Student: The target is a cystatin domain-containing protein: MSNNSIPGGWTAFNFDLTPEAKKVFTEAVNLVGVTYTPFAFATQVVAGTNYSFLAKAQTVVPNAQTRVVKLHIYQPPQGQPHITQIIDIQP

The starting nanobody, numbered sequentially along its chain, is: QLQLVESGGGLVQAGGSMRLSCAASGFTDDDEMGWHRQAPGKQRELVAKILDGVIRYDDSVKGRFTISRDNTKNTVYLQMNSLKVEDTAVYYCAARVFSGGYSKEYWGQGTQVTVSS

Predicted complex (target, then binder):
């Protein structure tokens, strides 16, 4: 194991979104009433790629507080990515 | 000097077409660009967004609206066809700049689109 990678494991969170991660987020995320602003991501190699994004979430209302969520998105080897889970992160 | 300036709005009959333009000074092709709209008394909502050829539409406009981007002109377009009265809104150009540990959204001033019956 030359680089300490474990097949099928999750990478550490990267706070520099790669071009591929940005495209996955842009294509998969269109949710009404909440703005999601990603600031970090991690990946897991499967048949395709699972993405875990950390994002700020703000309900589109005056004076909405910012929350932190984890968005899970699956990118199949061919086809469009889609959201599989959204998890609120509590303090 | 990041700046978004919309143009092309106005009055149009239902069933008609209109093209909006957004001059996107200072943004690069690595930035997410998009259009949002806000009808009176309603929340601002996504219409369409584009990043490096990847496009997402709101379901209410899919098949009728087309977003495109000309990186040589730093301009984002929204072609709106088969317009409905419900499409009446102020349309905003928006951009999202991704930067390590931080993302920032930028907004234009908006352009009014009014669809008459």
């Amino acid at each position: 194991m030359s680089n300490n990678s474990i097949p099928g494991g999750w990478t550490a969170f990267n706070f520099d979104l790669t071009p591929e991660a940005k495209k996955v987020f842009t294509e998969a995320v269109n949710l009404v009433g909440v703005t999601y602003t990603p600031f970090a991501f991690a990946t897991q190699v499967v048949a395709g790629t699972n993405y875990s994004f950390l994002a700020k979430a703000q309900t589109v209302v005056p004076n909405a507080q910012t929350r932190v969520v984890k968005l899970h998105i699956y990118q199949p080897p061919q086809g469009q990515p889609h959201i599989t889970q959204i998890i609120d992160i509590q303090p | 000097q990041l700046q978004l300036v919309e143009s092309g709005g106005g009055l149009v009959q239902a069933g008609g077409s209109m093209r909006l333009s957004c001059a996107a000074s200072g943004f690069t092709d690595d930035d997410e660009m998009g259009w949002h709209r806000q009808a009176p008394g309603k929340q601002r909502e996504l219409v369409a967004k584009i990043l490096d050829g990847v496009i997402r539409y709101d379901d209410s406009v899919k098949g009728r609206f087309t977003i495109s981007r000309d990186n040589t002109k730093n301009t984002v377009y929204l072609q709106m066809n088969s317009l409905k009265v419900e499409d009446t809104a102020v349309y905003y150009c928006a951009a999202r700049v991704f930067s390590g540990g931080y993302s920032k959204e930028y907004w234009g001033q908006g352009t009014q689109v009014t669809v008459s019956s």

All structures and effects on binding here are computed, with nothing measured in an assay.

The first variant is G100I/S103F, in the binder's CDR3 loop. G100 grazes target F15 and D16, and S103 hydrogen-bonds to the backbone of target P38. Would you expect these changes to loosen the binder's hold?

Tutor: Yes, the predicted hold is far looser, and no reliable bound arrangement emerges. Phenylalanine cannot make serine's side-chain hydrogen bond, and both changes add bulk, so either could be responsible. The starting design remains our template, the best design so far, on which each variant is built.

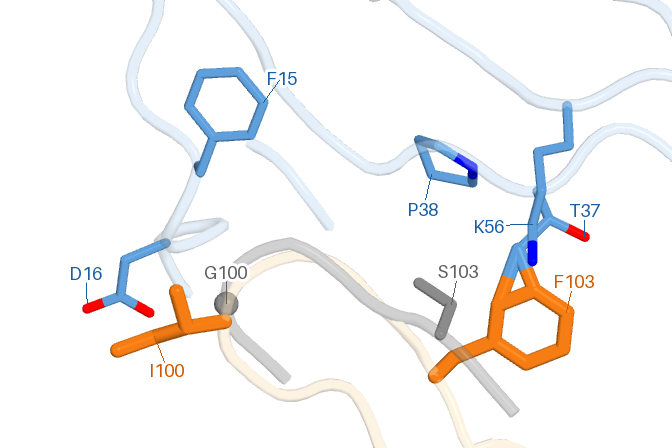
G100I/S103F beside target F15, D16, T37, P38 and K56, with old side chains in gray, new ones in orange and target residues in blue. In every panel, a dashed line is a polar contact in that particular model; only those that persist from model to model count as bonds in the text.

Student: In CDR2, K49 rests against target T26 and hydrogen-bonds to the backbone of target V29, while D58 just reaches target N30. Does K49W/D58Y improve binding?

Tutor: No, predicted binding is far worse, with no convincing placement on the target. A rigid tryptophan probably cannot reproduce lysine's slender reach to the backbone, though the tyrosine may also contribute.

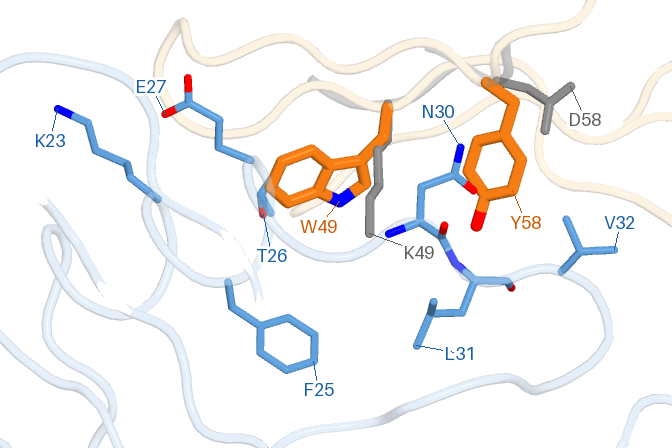
K49W/D58Y laid onto the template's pose, near target residues including T26, E27 and N30.

Student: Is S103N, which replaces the CDR3 serine bonded to target P38, deleterious to binding?

Tutor: Yes, it is predicted to be strongly deleterious on this template. The complex becomes uncertain, so there are no dependable contacts to explain why another small polar residue does so badly.

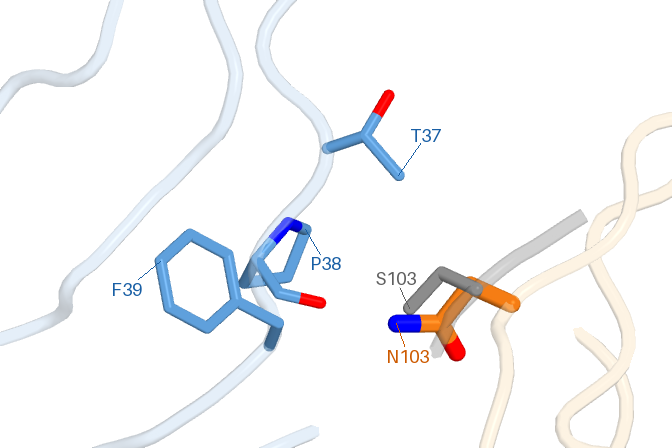
S103N laid onto the template's pose, beside target T37, P38 and F39.

Student: V54H/D58V alters two CDR2 residues: V54, which lies against K23 and E27 on the target's helix, and D58, at the edge of target N30. Is it better, worse or the same as the template?

Tutor: Far worse in the prediction, and the binder finds no clear position. Histidine may be too large or polar for valine's place on the helix, but its effect cannot be separated from that of D58V.

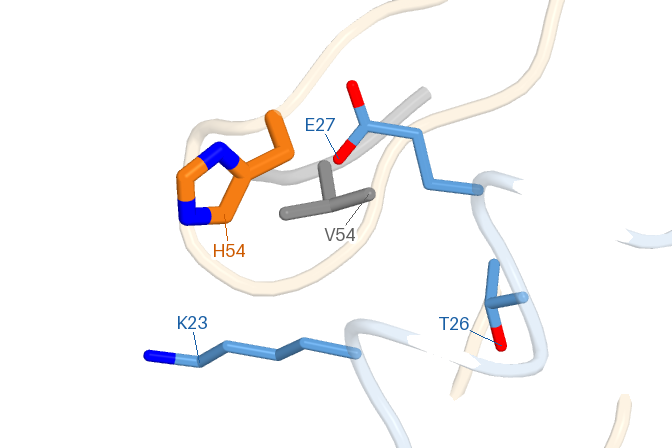
V54H, one change of the pair, with target K23, T26 and E27.

Student: Y57 in CDR2 only brushes target N30, as E105 in CDR3 does target T35. Does Y57H/E105P strengthen the hold?

Tutor: No, modelled binding gets weaker, and the docking is uncertain. Such faint contacts explain little. Proline might distort the end of CDR3, or the tyrosine might help support the binder's own structure.

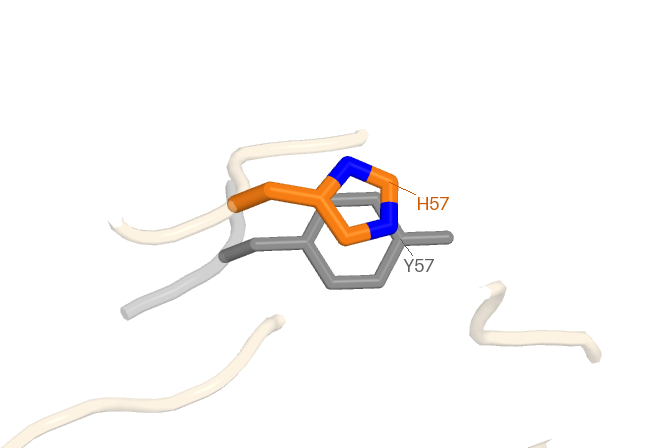
Y57H, with no target residue close enough to be drawn.

Student: Evaluate E32R/D58S against the template. E32 in CDR1 sits against target T26 and hydrogen-bonds to it, while D58 in CDR2 skims target N30.

Tutor: It probably underperforms by a wide margin, and no trustworthy complex is predicted. Glutamate can accept a hydrogen bond from threonine, whereas arginine is a longer, positively charged donor. That mismatch is a plausible cause, although D58S comes with it.

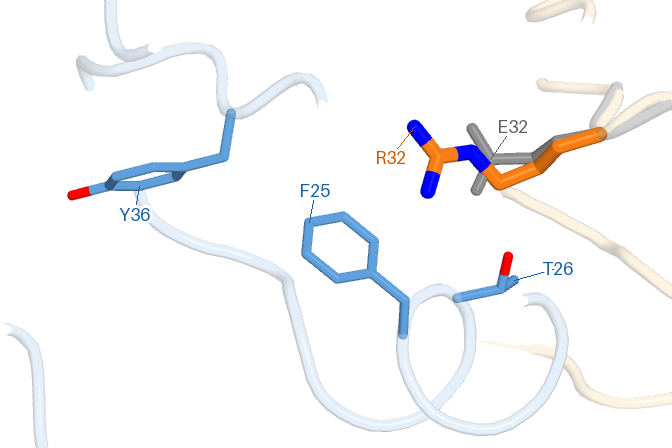
E32R laid onto the template's pose, with target F25, T26 and Y36.

Student: Y102 in CDR3 has no consistent contact with the target. Would you expect Y102F to loosen the hold?

Tutor: No, the predicted hold is about unchanged. Phenylalanine makes no lasting contact either, so the tyrosine's hydroxyl seems dispensable. With nothing gained, the template keeps Y102.

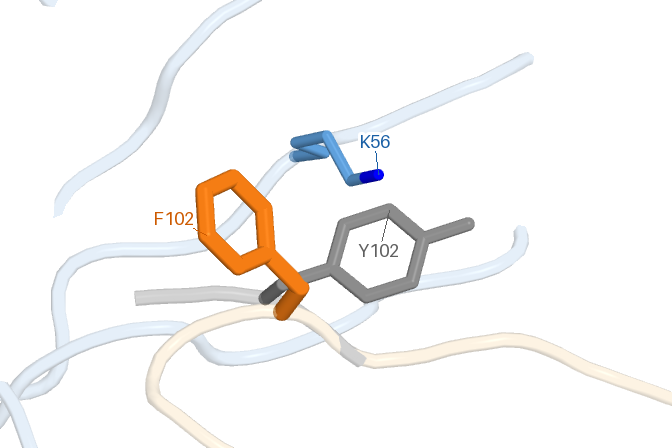
Y102F with target K56.

Student: Does I50D improve binding? I50, in CDR2, makes only glancing contact with target T26.

Tutor: No, it makes predicted binding worse and leaves the binder's placement in doubt. The isoleucine may support CDR2 from within, a job that suits a charged aspartate poorly, but the target contacts alone do not establish that.

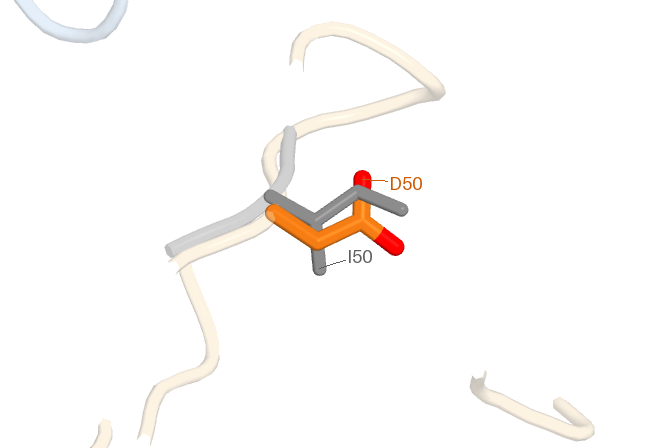
I50D, with no target residue near enough to show.

Student: Is V54L deleterious? It replaces the CDR2 valine that leans on target K23 and E27.

Tutor: Yes, severely so in the prediction, with no well-defined complex. Leucine is also hydrophobic, but it is one carbon larger and branches farther from the backbone. This spot on the helix seems to need valine's compact shape.

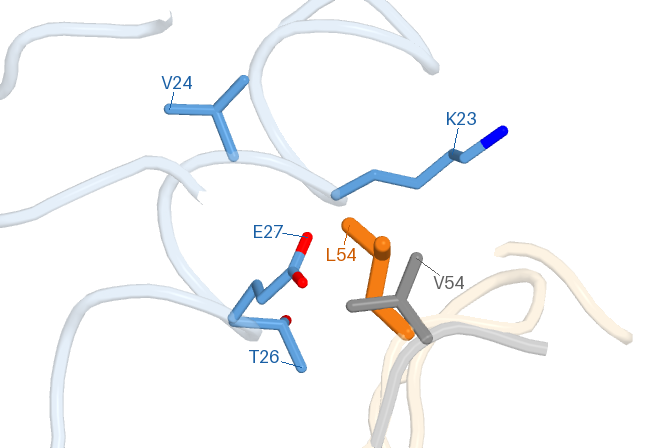
V54L laid onto the template's pose, beside target K23, V24, T26 and E27.

Student: R56 in CDR2 hydrogen-bonds to the backbone of target E27 and A28 and lies against target N30. Is R56Q better, worse or the same as the template?

Tutor: Worse, as computed, and without a dependable bound structure. Target E27 and A28 sit at the end of a helix, where exposed carbonyl oxygens suit a positive hydrogen-bond donor. The shorter, neutral glutamine probably serves them less well.

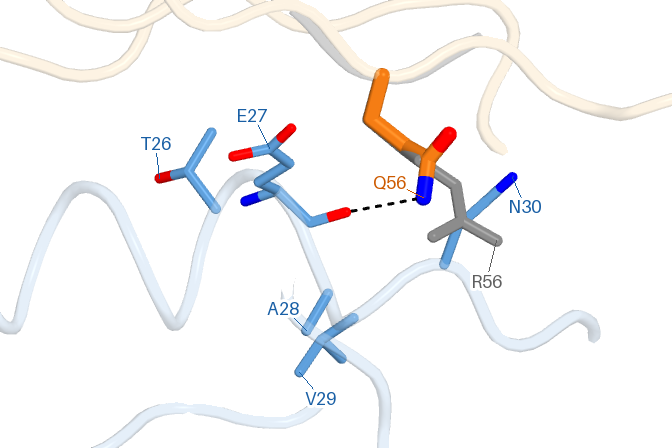
R56Q with target T26, E27, A28, V29 and N30.

Student: Does G100P strengthen the hold? This is the CDR3 glycine that lightly touches target F15 and D16.

Tutor: Yes, it greatly strengthens predicted binding. P100 settles against target D16, although binder L51 loses its contact with target K23. Glycine is very flexible and proline restricts the backbone, so the gain may come from holding CDR3 in a suitable shape as well as from the added contact. G100P joins the template.

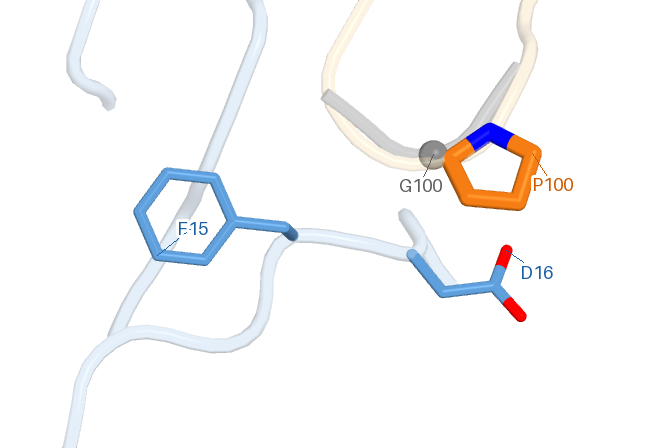
G100P with target F15 and D16.

Student: Evaluate S99N/S103N against this new template. In CDR3, S99 grazes target F15, and S103 bonds to the backbone of target P38.

Tutor: It is predicted to fall far short. N99 has no stable target contact, while N103 keeps the bond and adds contact with target T37. Binder Q43 gains a hydrogen bond to the backbone of target V60, but binder K49 loses one to the backbone of target T26. These distant effects suggest a subtly altered fit.

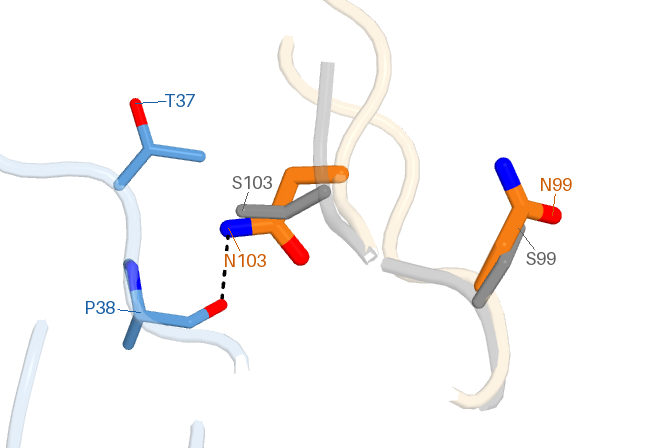
S99N/S103N with target T37 and P38.

Student: Would you expect S103N alone, at that same contact with target P38, to loosen the hold now that the binder has P100?

Tutor: Yes, the modelled hold loosens. N103 again keeps the bond and meets target T37, which binder R96 now touches too. However, the backbone hydrogen bond between binder G101 and target F15 disappears. Accommodating asparagine may carry a cost elsewhere in the loop.

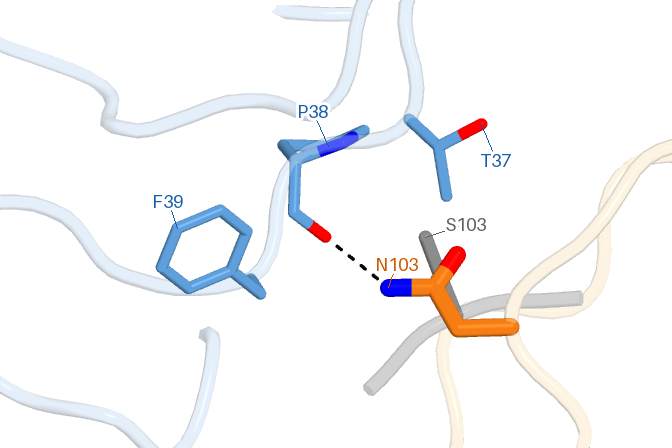
S103N with target T37, P38 and F39.

Student: R96 in CDR3 hydrogen-bonds to the backbone of target Y36 and rests on target P38. Does R96L improve binding?

Tutor: Yes, predicted binding improves. Leucine gives up that bond and nestles against target F25 and T37. The binder's framework also engages: H36 contacts target L31, while R44 and L46 form backbone-to-backbone hydrogen bonds with target G33 and L31, respectively. A smaller, nonpolar residue probably suits this patch and lets the surfaces draw together. R96L is carried forward.

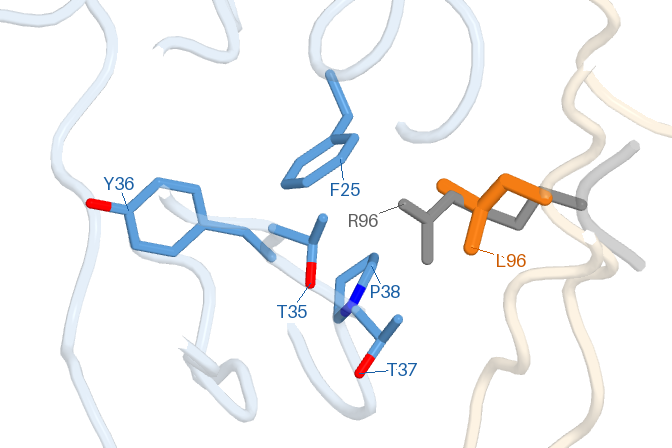
R96L with target F25, T35, Y36, T37 and P38.

Student: Is V54F deleterious? The CDR2 valine still sits against target K23 and E27.

Tutor: Yes, the predicted penalty is large. F54 touches target K23 but no longer E27, and a contact gained between binder R56 and target N30 does not compensate. As with leucine, a larger side chain appears to fit the helix poorly.

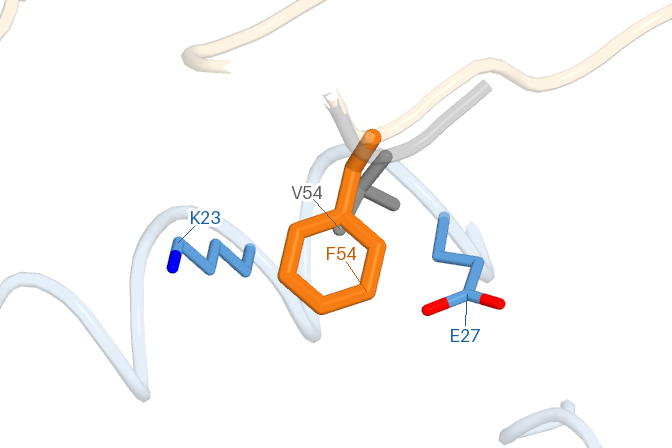
V54F with target K23 and E27.

Student: In CDR3, S103 now touches target T37 and P38 and bonds to the latter's backbone. E105 touches target T35 and T37 and hydrogen-bonds to the former. Is S103N/E105F better, worse or the same as the template?

Tutor: Better, by prediction, and both changes enter the template. F105 lies against target L31 and T35. N103 keeps the bond to target P38, and its own backbone bonds to target K56. Binder L96 gains contact with target P38, and framework W107 with target T35 and V60. In exchange, binder P100 leaves target D16, and binder G101 loses its bond to target F15.

Since S103N alone does poorly on earlier templates, nonpolar packing by F105 is a plausible source of the gain, but no variant isolates it.

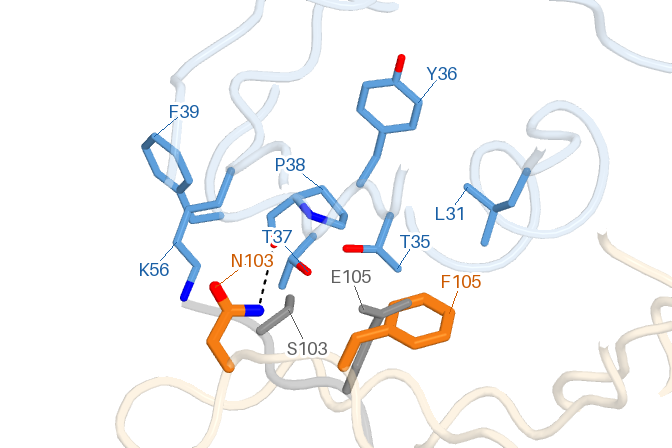
S103N/E105F with target residues including L31, T35, T37, P38 and K56.

Student: Does L96I strengthen the hold? The CDR3 leucine currently fits against target F25, T37 and P38.

Tutor: No, expected binding stays roughly where it is. Isoleucine only skims those residues and target Y36, while binder N103 gains contact with target F39 and a hydrogen bond to target K56. The gains may offset the looser packing. The template keeps L96.

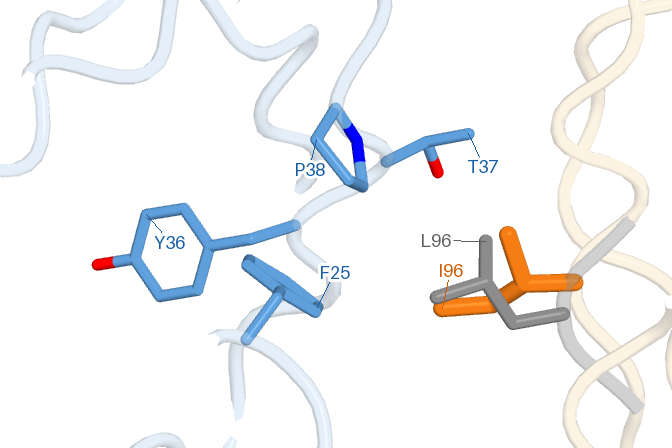
L96I with target F25, Y36, T37 and P38.

Student: Evaluate L51I/L96W. L51 in CDR2 rests on target K22 and T26, and L96 in CDR3 on target F25, T37 and P38.

Tutor: It probably underperforms the template badly, with no credible complex predicted. Tryptophan may overfill the space that leucine or isoleucine can occupy, though altered branching at binder position 51 could also disturb the contact with the helix.

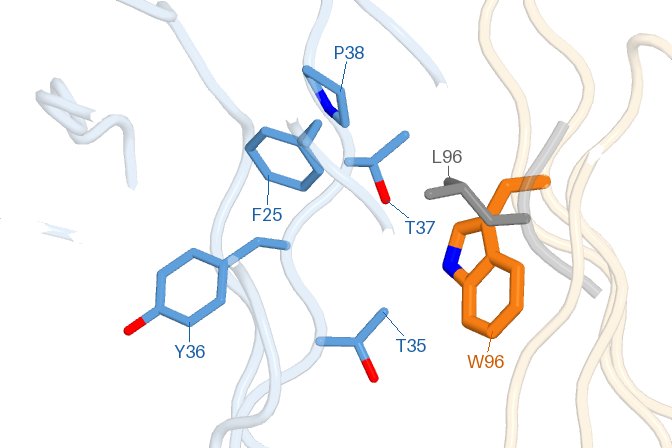
L96W, one change of the pair, with target F25, T35, Y36, T37 and P38.

Student: Would you expect R56H to loosen the hold? The CDR2 arginine lies along target E27 and bonds to the backbone of target E27 and A28.

Tutor: Yes, the predicted hold is much looser. Histidine makes no persistent target contact, and the binder shifts position. Binder H36 and L46 lose their respective packing and backbone bond with target L31, and binder D58 loses a hydrogen bond to target N30. Together with R56Q, this suggests that arginine's reach and charge anchor the binder at the helix end.

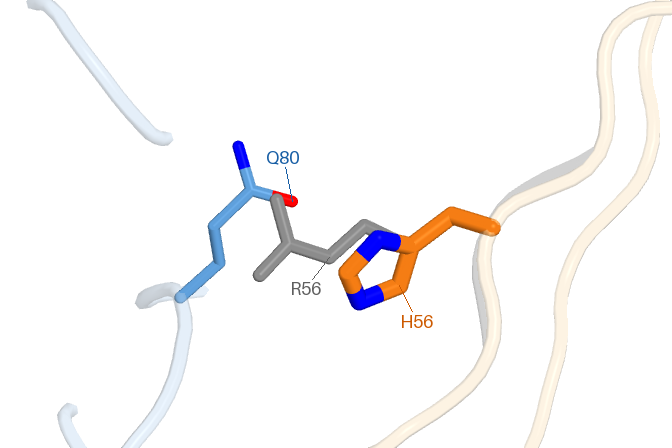
R56H with target Q80, the old binder laid onto the new pose.

Student: Which design comes out best overall?

Tutor: The one carrying R96L/G100P/S103N/E105F. It is predicted to bind far better than the start, with a confidently modelled interface. Its sequence is: QLQLVESGGGLVQAGGSMRLSCAASGFTDDDEMGWHRQAPGKQRELVAKILDGVIRYDDSVKGRFTISRDNTKNTVYLQMNSLKVEDTAVYYCAALVFSPGYNKFYWGQGTQVTVSS

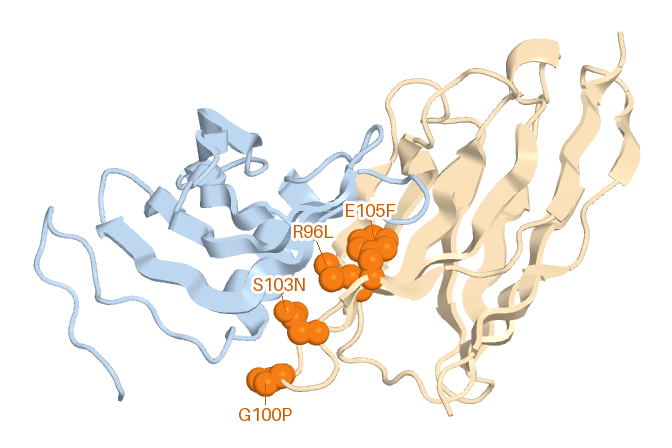
The whole final complex, with the target in pale blue, the binder in pale orange and the side chains that differ from the start as orange spheres.

Student: What does this target want from a binder?

Tutor: Along the target's helix, the predictions favor precise polar contacts and compact packing. Binder R56 and K49 supply long, positive donors to the target backbone, binder E32 bonds to target T26, and binder D52 forms a salt bridge with target K23. The binder's V54, L51 and F98 provide nonpolar contact. Single changes support arginine at 56 and valine at 54 most directly, while the rest is inferred from contacts or paired changes.

Around target F25, L31, T35 and T37, they favor hydrophobic residues: a medium-sized aliphatic side chain at binder position 96, and phenylalanine at 105 together with asparagine at 103. The framework then lies close enough to pair its backbone with the target's. Proline is strongly favored at binder position 100, probably for the shape it gives CDR3.

On the binder, the predictions argue against enlarging V54, shortening R56, putting aspartate at 50 or introducing N103 alone. Tryptophan at 49 or 96 also looks risky, although each appears only alongside another change.